Mutating a minibinder against a Bacillota acyl-ACP thioesterase

The target is an acyl-ACP thioesterase from Bacillota.

Target sequence: MSAYCYRQRFPLRYTDFDFKDELSLSSLLAIIQESATGSADELGFGYEDLKPHNFGFLVVNTYGEIFRQPSFGETLTVETWPLPPRHVFFERDYRVLGGDGTPVAAAASRWCLVDLASFSLLTGEALGEADRNCPYNPEKSITVPNWKVPRMEQPAEVYRMTARQSLCDHYLHVNNTRYADLFLDCLPMQALEGRTLKTFHISYARQAKEGSELSLFAEDRGEKLLAEVRMGEETLTQAELTFAPKQV

Starting binder: MTEEEAIKVGEKTYKNLKKFFKDDEEMKEAIKKVKIKIEEYEENPEKFKSPEELFFEIILIFFGLED

Structure prediction before any mutation:
Amino acid sequence: MSAYCYRQRFPLRYTDFDFKDELSLSSLLAIIQESATGSADELGFGYEDLKPHNFGFLVVNTYGEIFRQPSFGETLTVETWPLPPRHVFFERDYRVLGGDGTPVAAAASRWCLVDLASFSLLTGEALGEADRNCPYNPEKSITVPNWKVPRMEQPAEVYRMTARQSLCDHYLHVNNTRYADLFLDCLPMQALEGRTLKTFHISYARQAKEGSELSLFAEDRGEKLLAEVRMGEETLTQAELTFAPKQV
Amino acid sequence: MTEEEAIKVGEKTYKNLKKFFKDDEEMKEAIKKVKIKIEEYEENPEKFKSPEELFFEIILIFFGLED
């Protein structure tokens, strides 16, 4: 296909891997986010393009599947493209390829474009020439079975924390890729060492600022972890993580 | 933003969504919930943390992420 596809290489570092010698979910999400940023910059609707208009893209969902774990030192190639918007829905799909070109992961994310001054949801028309000239690509890298993260039936509070400045990015809120570590910290090493992550499904309802008091609730079902970050009774982010057995 | 501004923005969003998604059965349910949420805000704005909260609730409903 000659359809638009942004491509970026990511040499993996030792610190991208977790205690199981697997690519950490937060690292995978970070390279996905970096590729989305690079693509948006190339297409004329990146952060610096939107800032003068007080516009911003807010991620609402991310869903993905991990087909295999990469090896230490492997260079991943992330391919990504924006799909044609459906009114206020902006979708982006991702393919993650290993050093040998084989699939490592696929993902999709949904976004909304917001006028941050008026709190208005915007369509692609707000992007002007960038939208009209955008080589949107309708191909899906992955079928998302359900964009809604399932609700916990038996939530248990696992731990609390105060959001520290090192978690925040230039939007002055906890960076969305960092919640992955918070979710997985609901399980001890002993529970995780027998599992390998297969899918991740995250929704982002609200943002946390530095100083926010966060509570981590979880429901461990073995092959599935449901987790959410709350501030008081408000849910900020939710995740469904599924696992396959891993030989220890 | 003011309560009146939040309601006006919400109603405009509702009308645009209804028009664009008029033949989408899954979206019809969400759009109906958006209208109900706006009405809840109009009747009891004090039940919301701020006028901006209506906006975030509309996003949750429209993206199928609300309770």
């Amino acid at each position: 296909m000659s359809a638009y596809c942004y491509r970026q290489r990511f040499p993996l570092r030792y610190t991208d891997f977790d205690f199981k010698d697997e690519l950490s979910l937060s690292s995978l999400l970070a390279i996905i986010q970096e590729s989305a940023t690079g693509s948006a910059d190339e297409l004329g609707f990146g952060y610096e393009d939107l800032k003068p208009h007080n516009f911003g893209f807010l991620v609402v969902n991310t869903y993905g599947e991990i087909f295999r774990q990469p090896s230490f030192g492997e260079t991943l190639t992330v391919e990504t493209w924006p799909l044609p918007p459906r009114h206020v829905f902006f979708e982006r799909d991702y393919r993650v390829l290993g050093g040998d070109g084989t699939p490592v992961a696929a993902a999709a994310s949904r976004w909304c474009l917001v006028d941050l001054a008026s709190f208005s949801l915007l369509t692609g028309e707000a992007l002007g020439e960038a939208d009209r000239n955008c080589p949107y690509n309708p191909e899906k890298s992955i079928t998302v079975p359900n964009w809604k993260v399932p609700r916990m039936e038996q939530p248990a509070e696992v731990y609390r924390m105060t959001a520290r400045q090192s978690l925040c990015d230039h939007y002055l809120h906890v960076n969305n890729t960092r919640y992955a570590d918070l979710f997985l910290d609901c399980l001890p090493m002993q529970a995780l060492e027998g599992r390998t992550l297969k899918t991740f499904h995250i929704s982002y309802a609200r943002q946390a600022k530095e100083g926010s008091e966060l509570s981590l609730f979880a429901e461990d079902r073995g092959e599935k972890l449901l987790a959410e970050v709350r501030m008081g009774e408000e849910t900020l982010t939710q995740a469904e993580l599924t696992f396959a057995p891993k030989q220890v | 933003m003011t309560e009146e501004e939040a309601i006006k923005v919400g109603e405009k969003t509702y009308k645009n969504l209804k028009k664009f998604f008029k033949d989408d059965e899954e979206m019809k349910e969400a759009i109906k919930k958006v209208k109900i949420k706006i009405e809840e805000y109009e009747e009891n704005p004090e039940k919301f943390k701020s006028p901006e909260e209506l906006f975030f609730e509309i996003i949750l409903i429209f993206f199928g992420l609300e309770d």

Every complex here is a predicted structure, and every effect on binding is computed from it rather than measured.

1. D24E with E52D gives a large predicted loss against the starting binder, which serves as the reference. The binder's Asp24 forms a salt bridge with target Arg86, whereas the longer Glu24 hydrogen-bonds to neighboring His87. Binder position 52 leaves target Phe119 to pair with Arg206. That new bridge apparently cannot offset the lost bridge and aromatic packing.

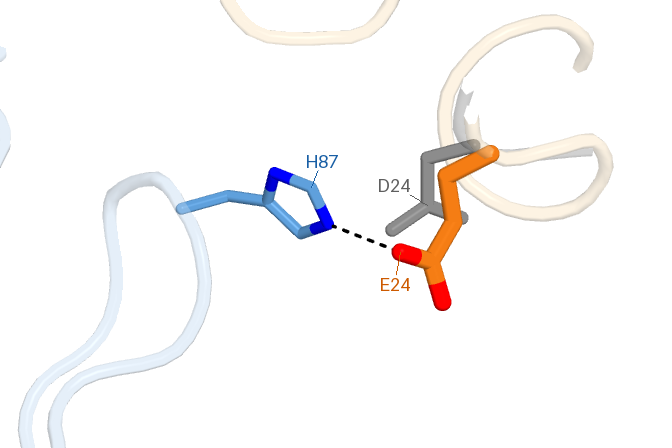
D24E near target His87, with the old binder overlaid on the new pose, the old side chain gray, the new one orange and the target blue. These views use one predicted model apiece and draw its polar contacts as dashes; some don't hold up in repeat predictions, and the text doesn't count them.

2. F20T with E52Q is computed to be unfavorable. The binder's Gln52 still lies against target Phe119, but its small Thr20 reaches only target His87, where phenylalanine also covered Arg86. The salt bridge from binder Asp24 disappears too, suggesting that this target loop needs a bulkier partner.

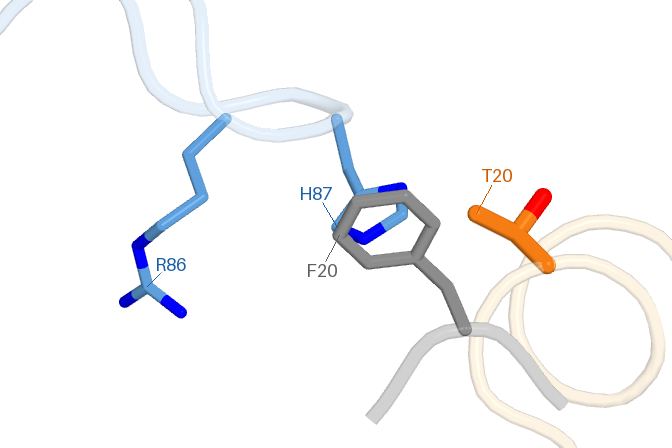
F20T beside target Arg86 and His87.

3. With E53D and F56S, predicted affinity falls. Both shortened side chains lose steady contact, removing a salt bridge to target Arg206 and packing against target Phe119 and Arg206. Escaping the like charge of target Glu234 seems insufficient compensation.

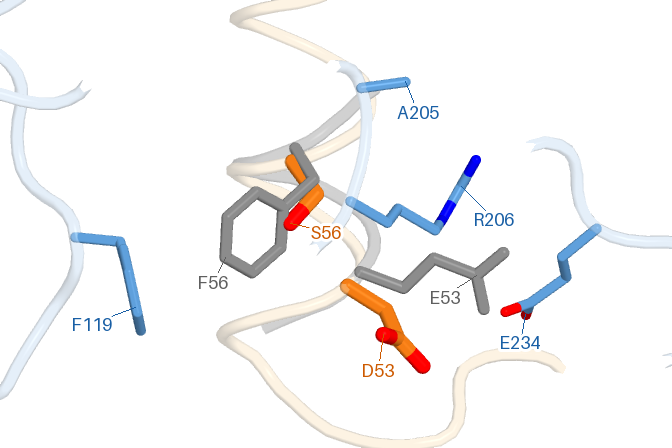
E53D and F56S with target Phe119, Arg206 and Glu234.

4. F62E and D67Y make the modelled interface deteriorate sharply. Binder Tyr67 trades a salt bridge with target Arg151 for packing and hydrogen bonds to target Gln238 and the Val149 backbone. Meanwhile, binder Glu62 only grazes target Val88 and Phe89, where phenylalanine rested. A carboxylate facing this hydrophobic patch is the likelier culprit.

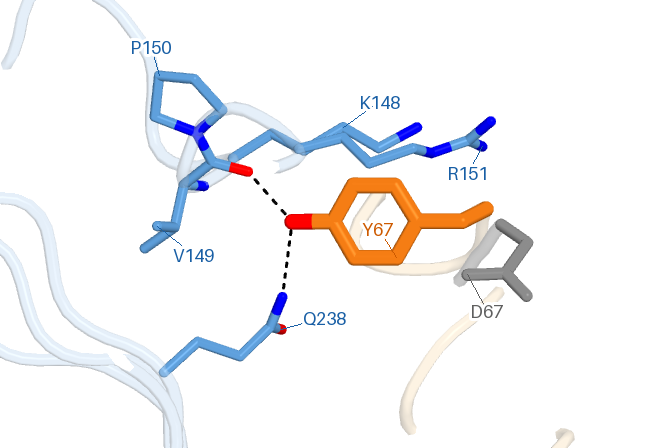
D67Y among target Lys148, Val149, Arg151 and Gln238.

5. E57K plus F63R underperforms badly in silico. In the reference, binder Glu57 pairs with target Arg206, and binder Phe63 nestles among the target's Val60, Phe89, Arg110, Trp111 and Cys112. The mutant cannot be placed reliably, so repulsion from Arg206 and a buried charge are only plausible explanations.

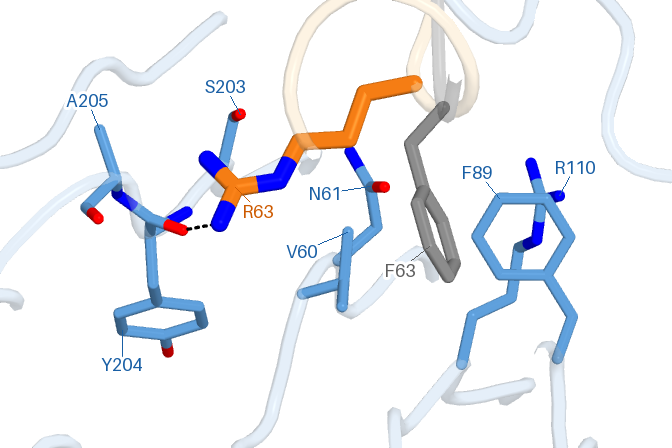
F63R with target Val60, Phe89 and Arg110.

6. M1Q and F20W bring a predicted gain, and this design becomes the reference. Binder Gln1 keeps the contact with target Phe119 and adds a hydrogen bond to the Ser118 backbone. In the binder's first helix, Trp20 gives up target Arg86 but spans His87, Val88 and Thr123, while its backbone hydrogen-bonds to His87. The broader ring probably suits this surface, though either mutation could be responsible.

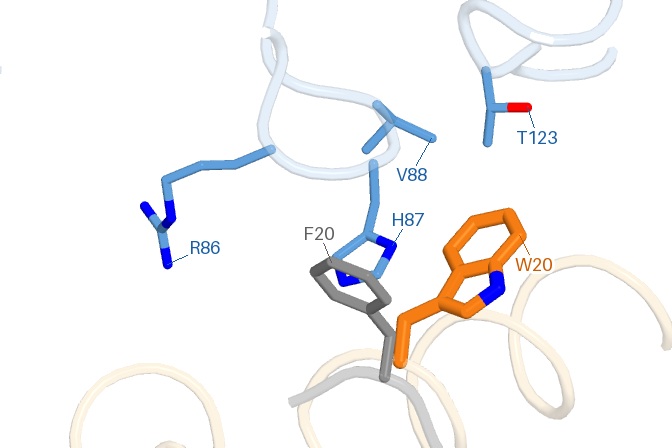
F20W against target Arg86, His87, Val88 and Thr123.

7. For F63R with L65V, predicted affinity falls steeply. Binder Arg63 hydrogen-bonds to target Ser203 and Tyr204 but retains only Val60 of the ring's former partners. Binder Val65 loses target Val60 and Ser203, and the whole binder shifts, pulling its Trp20 off target His87 and Val88. Polar contacts appear to be a poor substitute for the aromatic anchor.

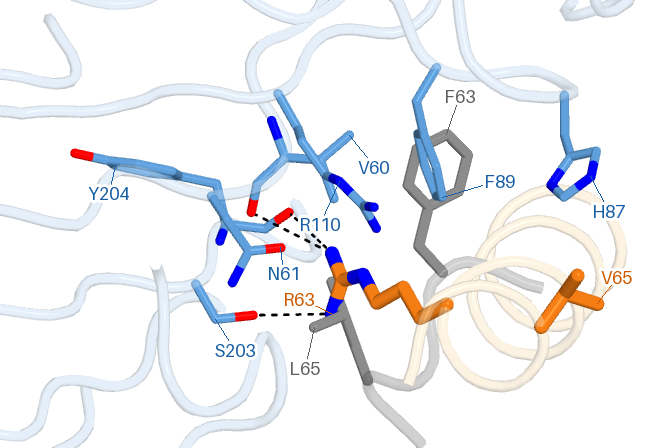
F63R and L65V with target Val60, His87, Ser203 and Tyr204.

8. F63K with E66G is computed to be strongly unfavorable. Binder Lys63 contacts only target Val60, binder Gly66 drops a backbone hydrogen bond to target Lys148, and the pose moves again. Like arginine, lysine presumably cannot fill a largely nonpolar pocket as a flat ring does.

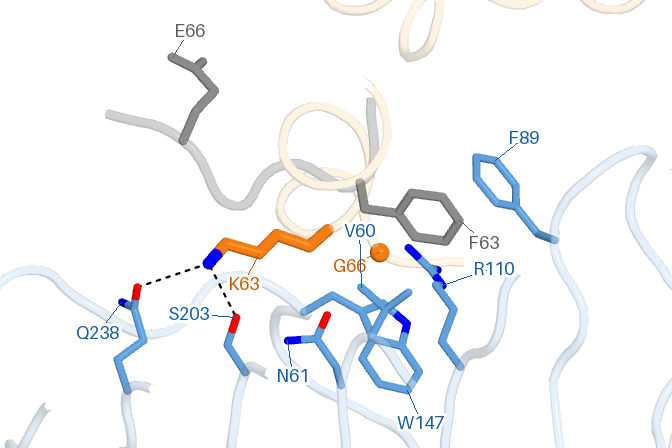
F63K and E66G with target Val60, Phe89 and Arg110.

9. Q1M and W20I produce a large predicted loss. Restoring the binder's Met1 removes the hydrogen bond to target Ser118, while its Ile20 touches His87 but misses Val88 and Thr123 on the target. Together with round 2, this suggests that a compact branched residue covers too little here.

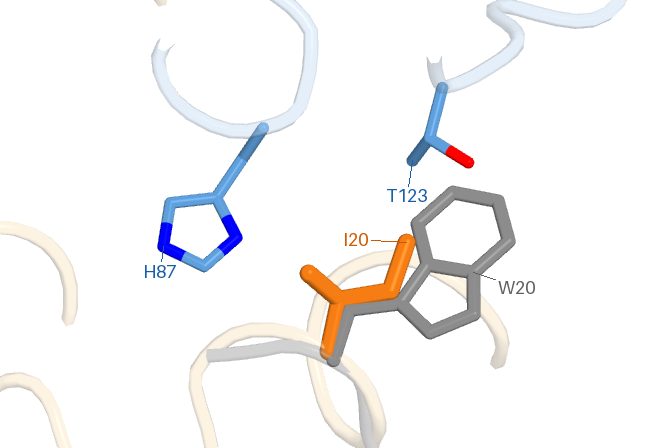
W20I near target His87 and Thr123, with the old binder overlaid on the new pose.

10. With K47N and F55M the modelled interface improves, and both mutations enter the reference. Binder position 47 has no lasting target contact either way. In the binder's third helix, Met55 keeps only target Phe119, whereas phenylalanine also met Val114, Ser120 and Leu121. Binder Leu65 picks up target Ala205, but the hydrogen bonds from round 6 vanish, so the contacts do not explain the gain.

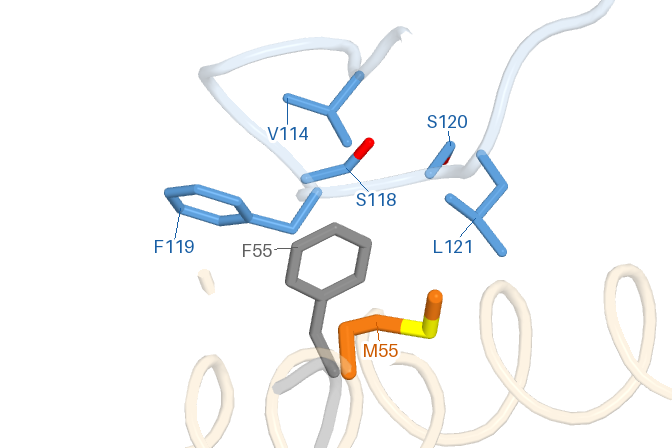
F55M beside target Val114, Phe119, Ser120 and Leu121.

11. L65S with D67F underperforms in silico. In the binder's tail, Ser65 exchanges packing on target Val60 and Ala205 for a hydrogen bond to Asn61. Binder Phe67 adds contacts with target Ala205, Thr235 and Gln238. Losing leucine's hydrophobic cover may outweigh these additions.

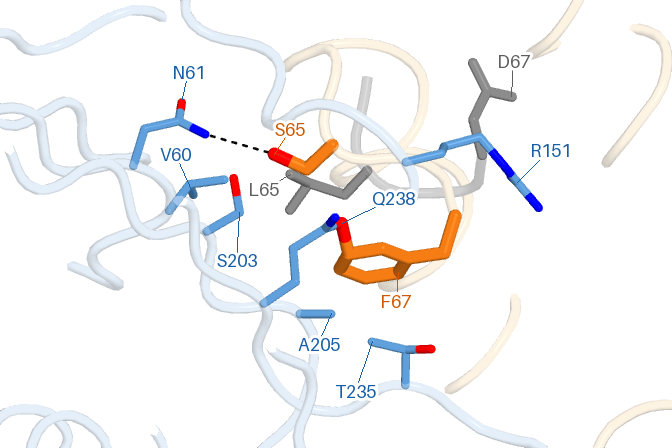
L65S and D67F with target Val60, Asn61, Ala205, Thr235 and Gln238.

12. F21N and F63L send predicted affinity far down. Binder Asn21 abandons target Arg86, His87 and Phe89. Binder Leu63 holds target Val60, Phe89 and Cys112 but loses Leu121 and Arg110, including the backbone hydrogen bond. The binder moves and sheds salt bridges, plausibly because both rings help seat it.

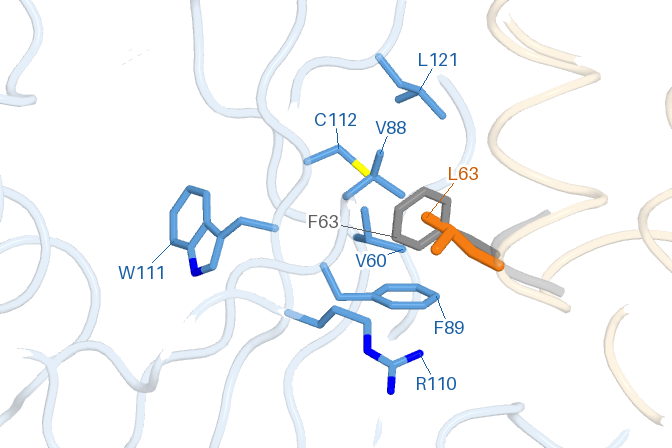
F63L among target Val60, Phe89, Arg110, Cys112 and Leu121.

13. E42K with F56I is computed to be favorable and becomes the new reference. Position 42, in the binder's second helix, stays clear of the target, and binder Ile56 meets target Phe119 just as phenylalanine did. The contacts offer no clear reason for the improvement.

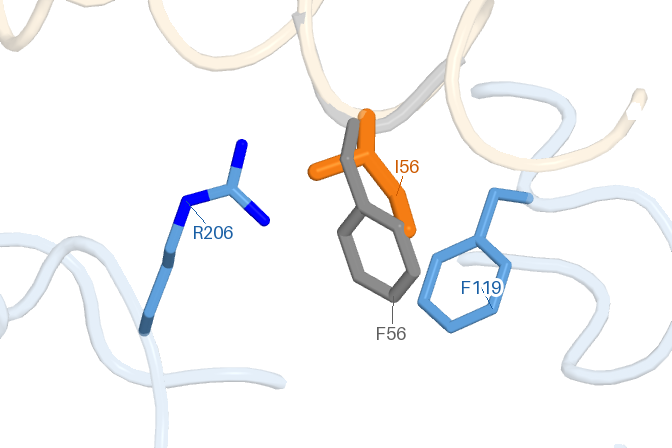
F56I near target Phe119 and Arg206.

14. I59V plus F63L yields a predicted loss. Binder Val59 keeps target Leu121 but no longer reaches Phe119, and binder Leu63 again lets go of target Arg110 and Leu121. Both smaller residues probably underfill the interface, despite a new salt bridge from binder Glu66 to target Arg206.

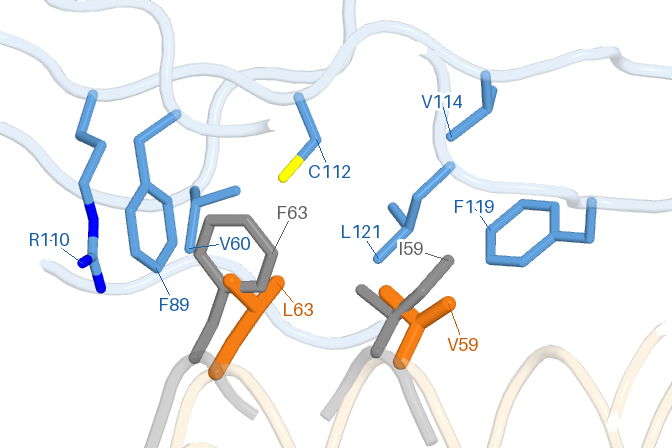
I59V and F63L with target Phe89, Arg110, Phe119 and Leu121.

15. I36A and E52K leave predicted affinity essentially unchanged, so the reference stays. Binder position 36 remains outside the interface, while binder Lys52 leans on target Phe119, which glutamate only brushed. Position 52 therefore seems not to need a negative charge.

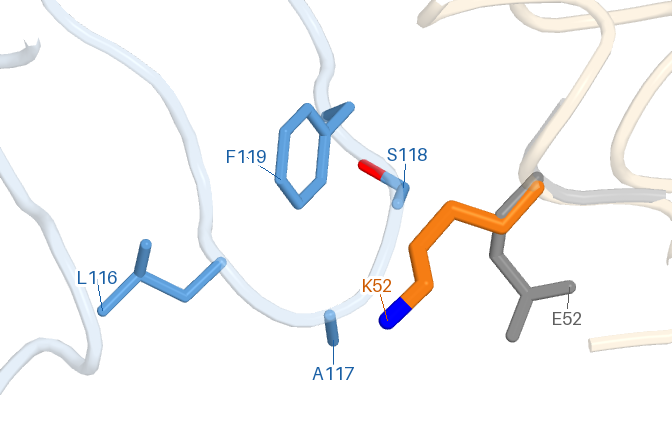
E52K beside target Ala117 and Phe119.

16. V9H with T13D is neutral in silico and is not carried forward. In the binder's first helix, position 9 switches from target Ser120 to Ser118, and binder Asp13 gains a hydrogen bond to the target's Leu121 backbone. That bond may merely repay the cost of desolvating aspartate.

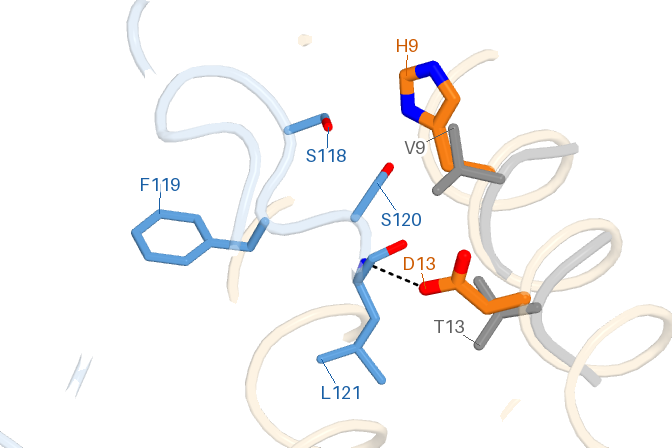
V9H and T13D along target Ser118, Ser120 and Leu121.

17. Under M55L and F62E, the modelled interface deteriorates severely. Binder Leu55 preserves the contact with target Phe119, but binder Glu62 again scarcely reaches target Val88 and Phe89. The mutation shared with round 4 is the natural suspect, although it is never tested alone.

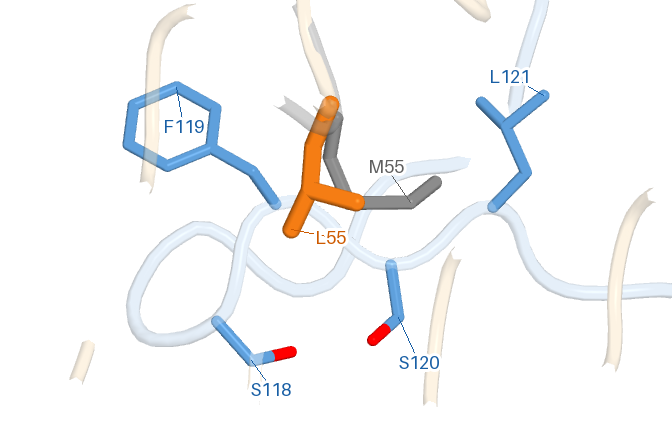
M55L beside target Phe119 and Leu121.

18. T13S with L60V makes little computed difference, and the reference stands. Binder Ser13 gives up a marginal contact with target Leu121, while binder Val60 keeps target Ala205 and adds Arg206. New backbone hydrogen bonds from the binder's tail may balance the lost salt bridge from its Glu53.

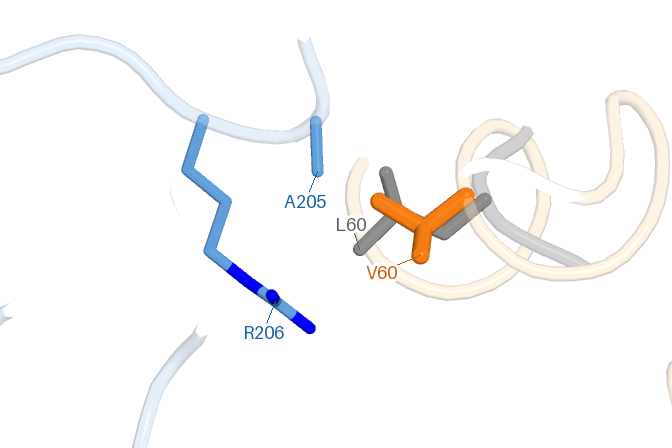
L60V against target Ala205 and Arg206.

The best design overall comes from round 13. It carries M1Q, F20W, E42K, K47N, F55M and F56I, a large predicted gain over the start.

Final binder: QTEEEAIKVGEKTYKNLKKWFKDDEEMKEAIKKVKIKIEEYKENPENFKSPEELMIEIILIFFGLED

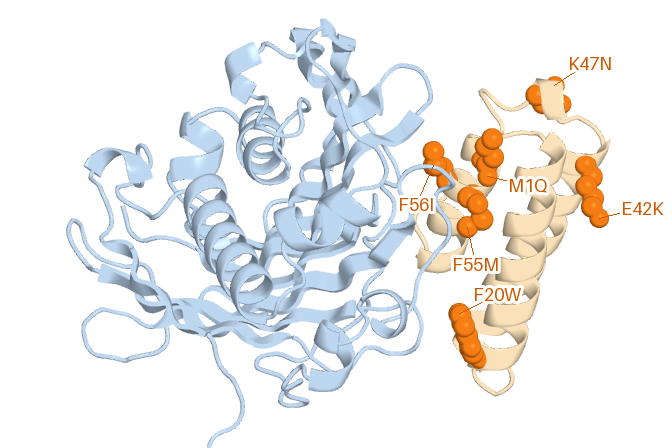
The final complex, with the target pale blue, the binder pale orange and side chains changed from the start as orange spheres.

The predictions favor a binder built around aromatic anchors: Phe63 in the target pocket lined by Val60, Phe89, Arg110, Cys112 and Leu121, Phe62 on target Val88 and Phe89, and Trp20 and Phe21 along the target's His87 loop. Near target Phe119, nonaromatic hydrophobic residues suffice, as with binder Met55, Ile56 and Ile59, while binder Leu60 and Leu65 cover target Ala205. Acidic residues complete the interface, with binder Asp24 facing target Arg86 and binder Glu53 and Glu57 facing target Arg206.

Binder positions 9, 13, 36 and 52 look more permissive, though paired mutations make single-position lessons tentative. The models disfavor charges at 62 or 63, smaller residues at 20, 21 or 63, and serine at 56 or 65, even where a new hydrogen bond forms in exchange.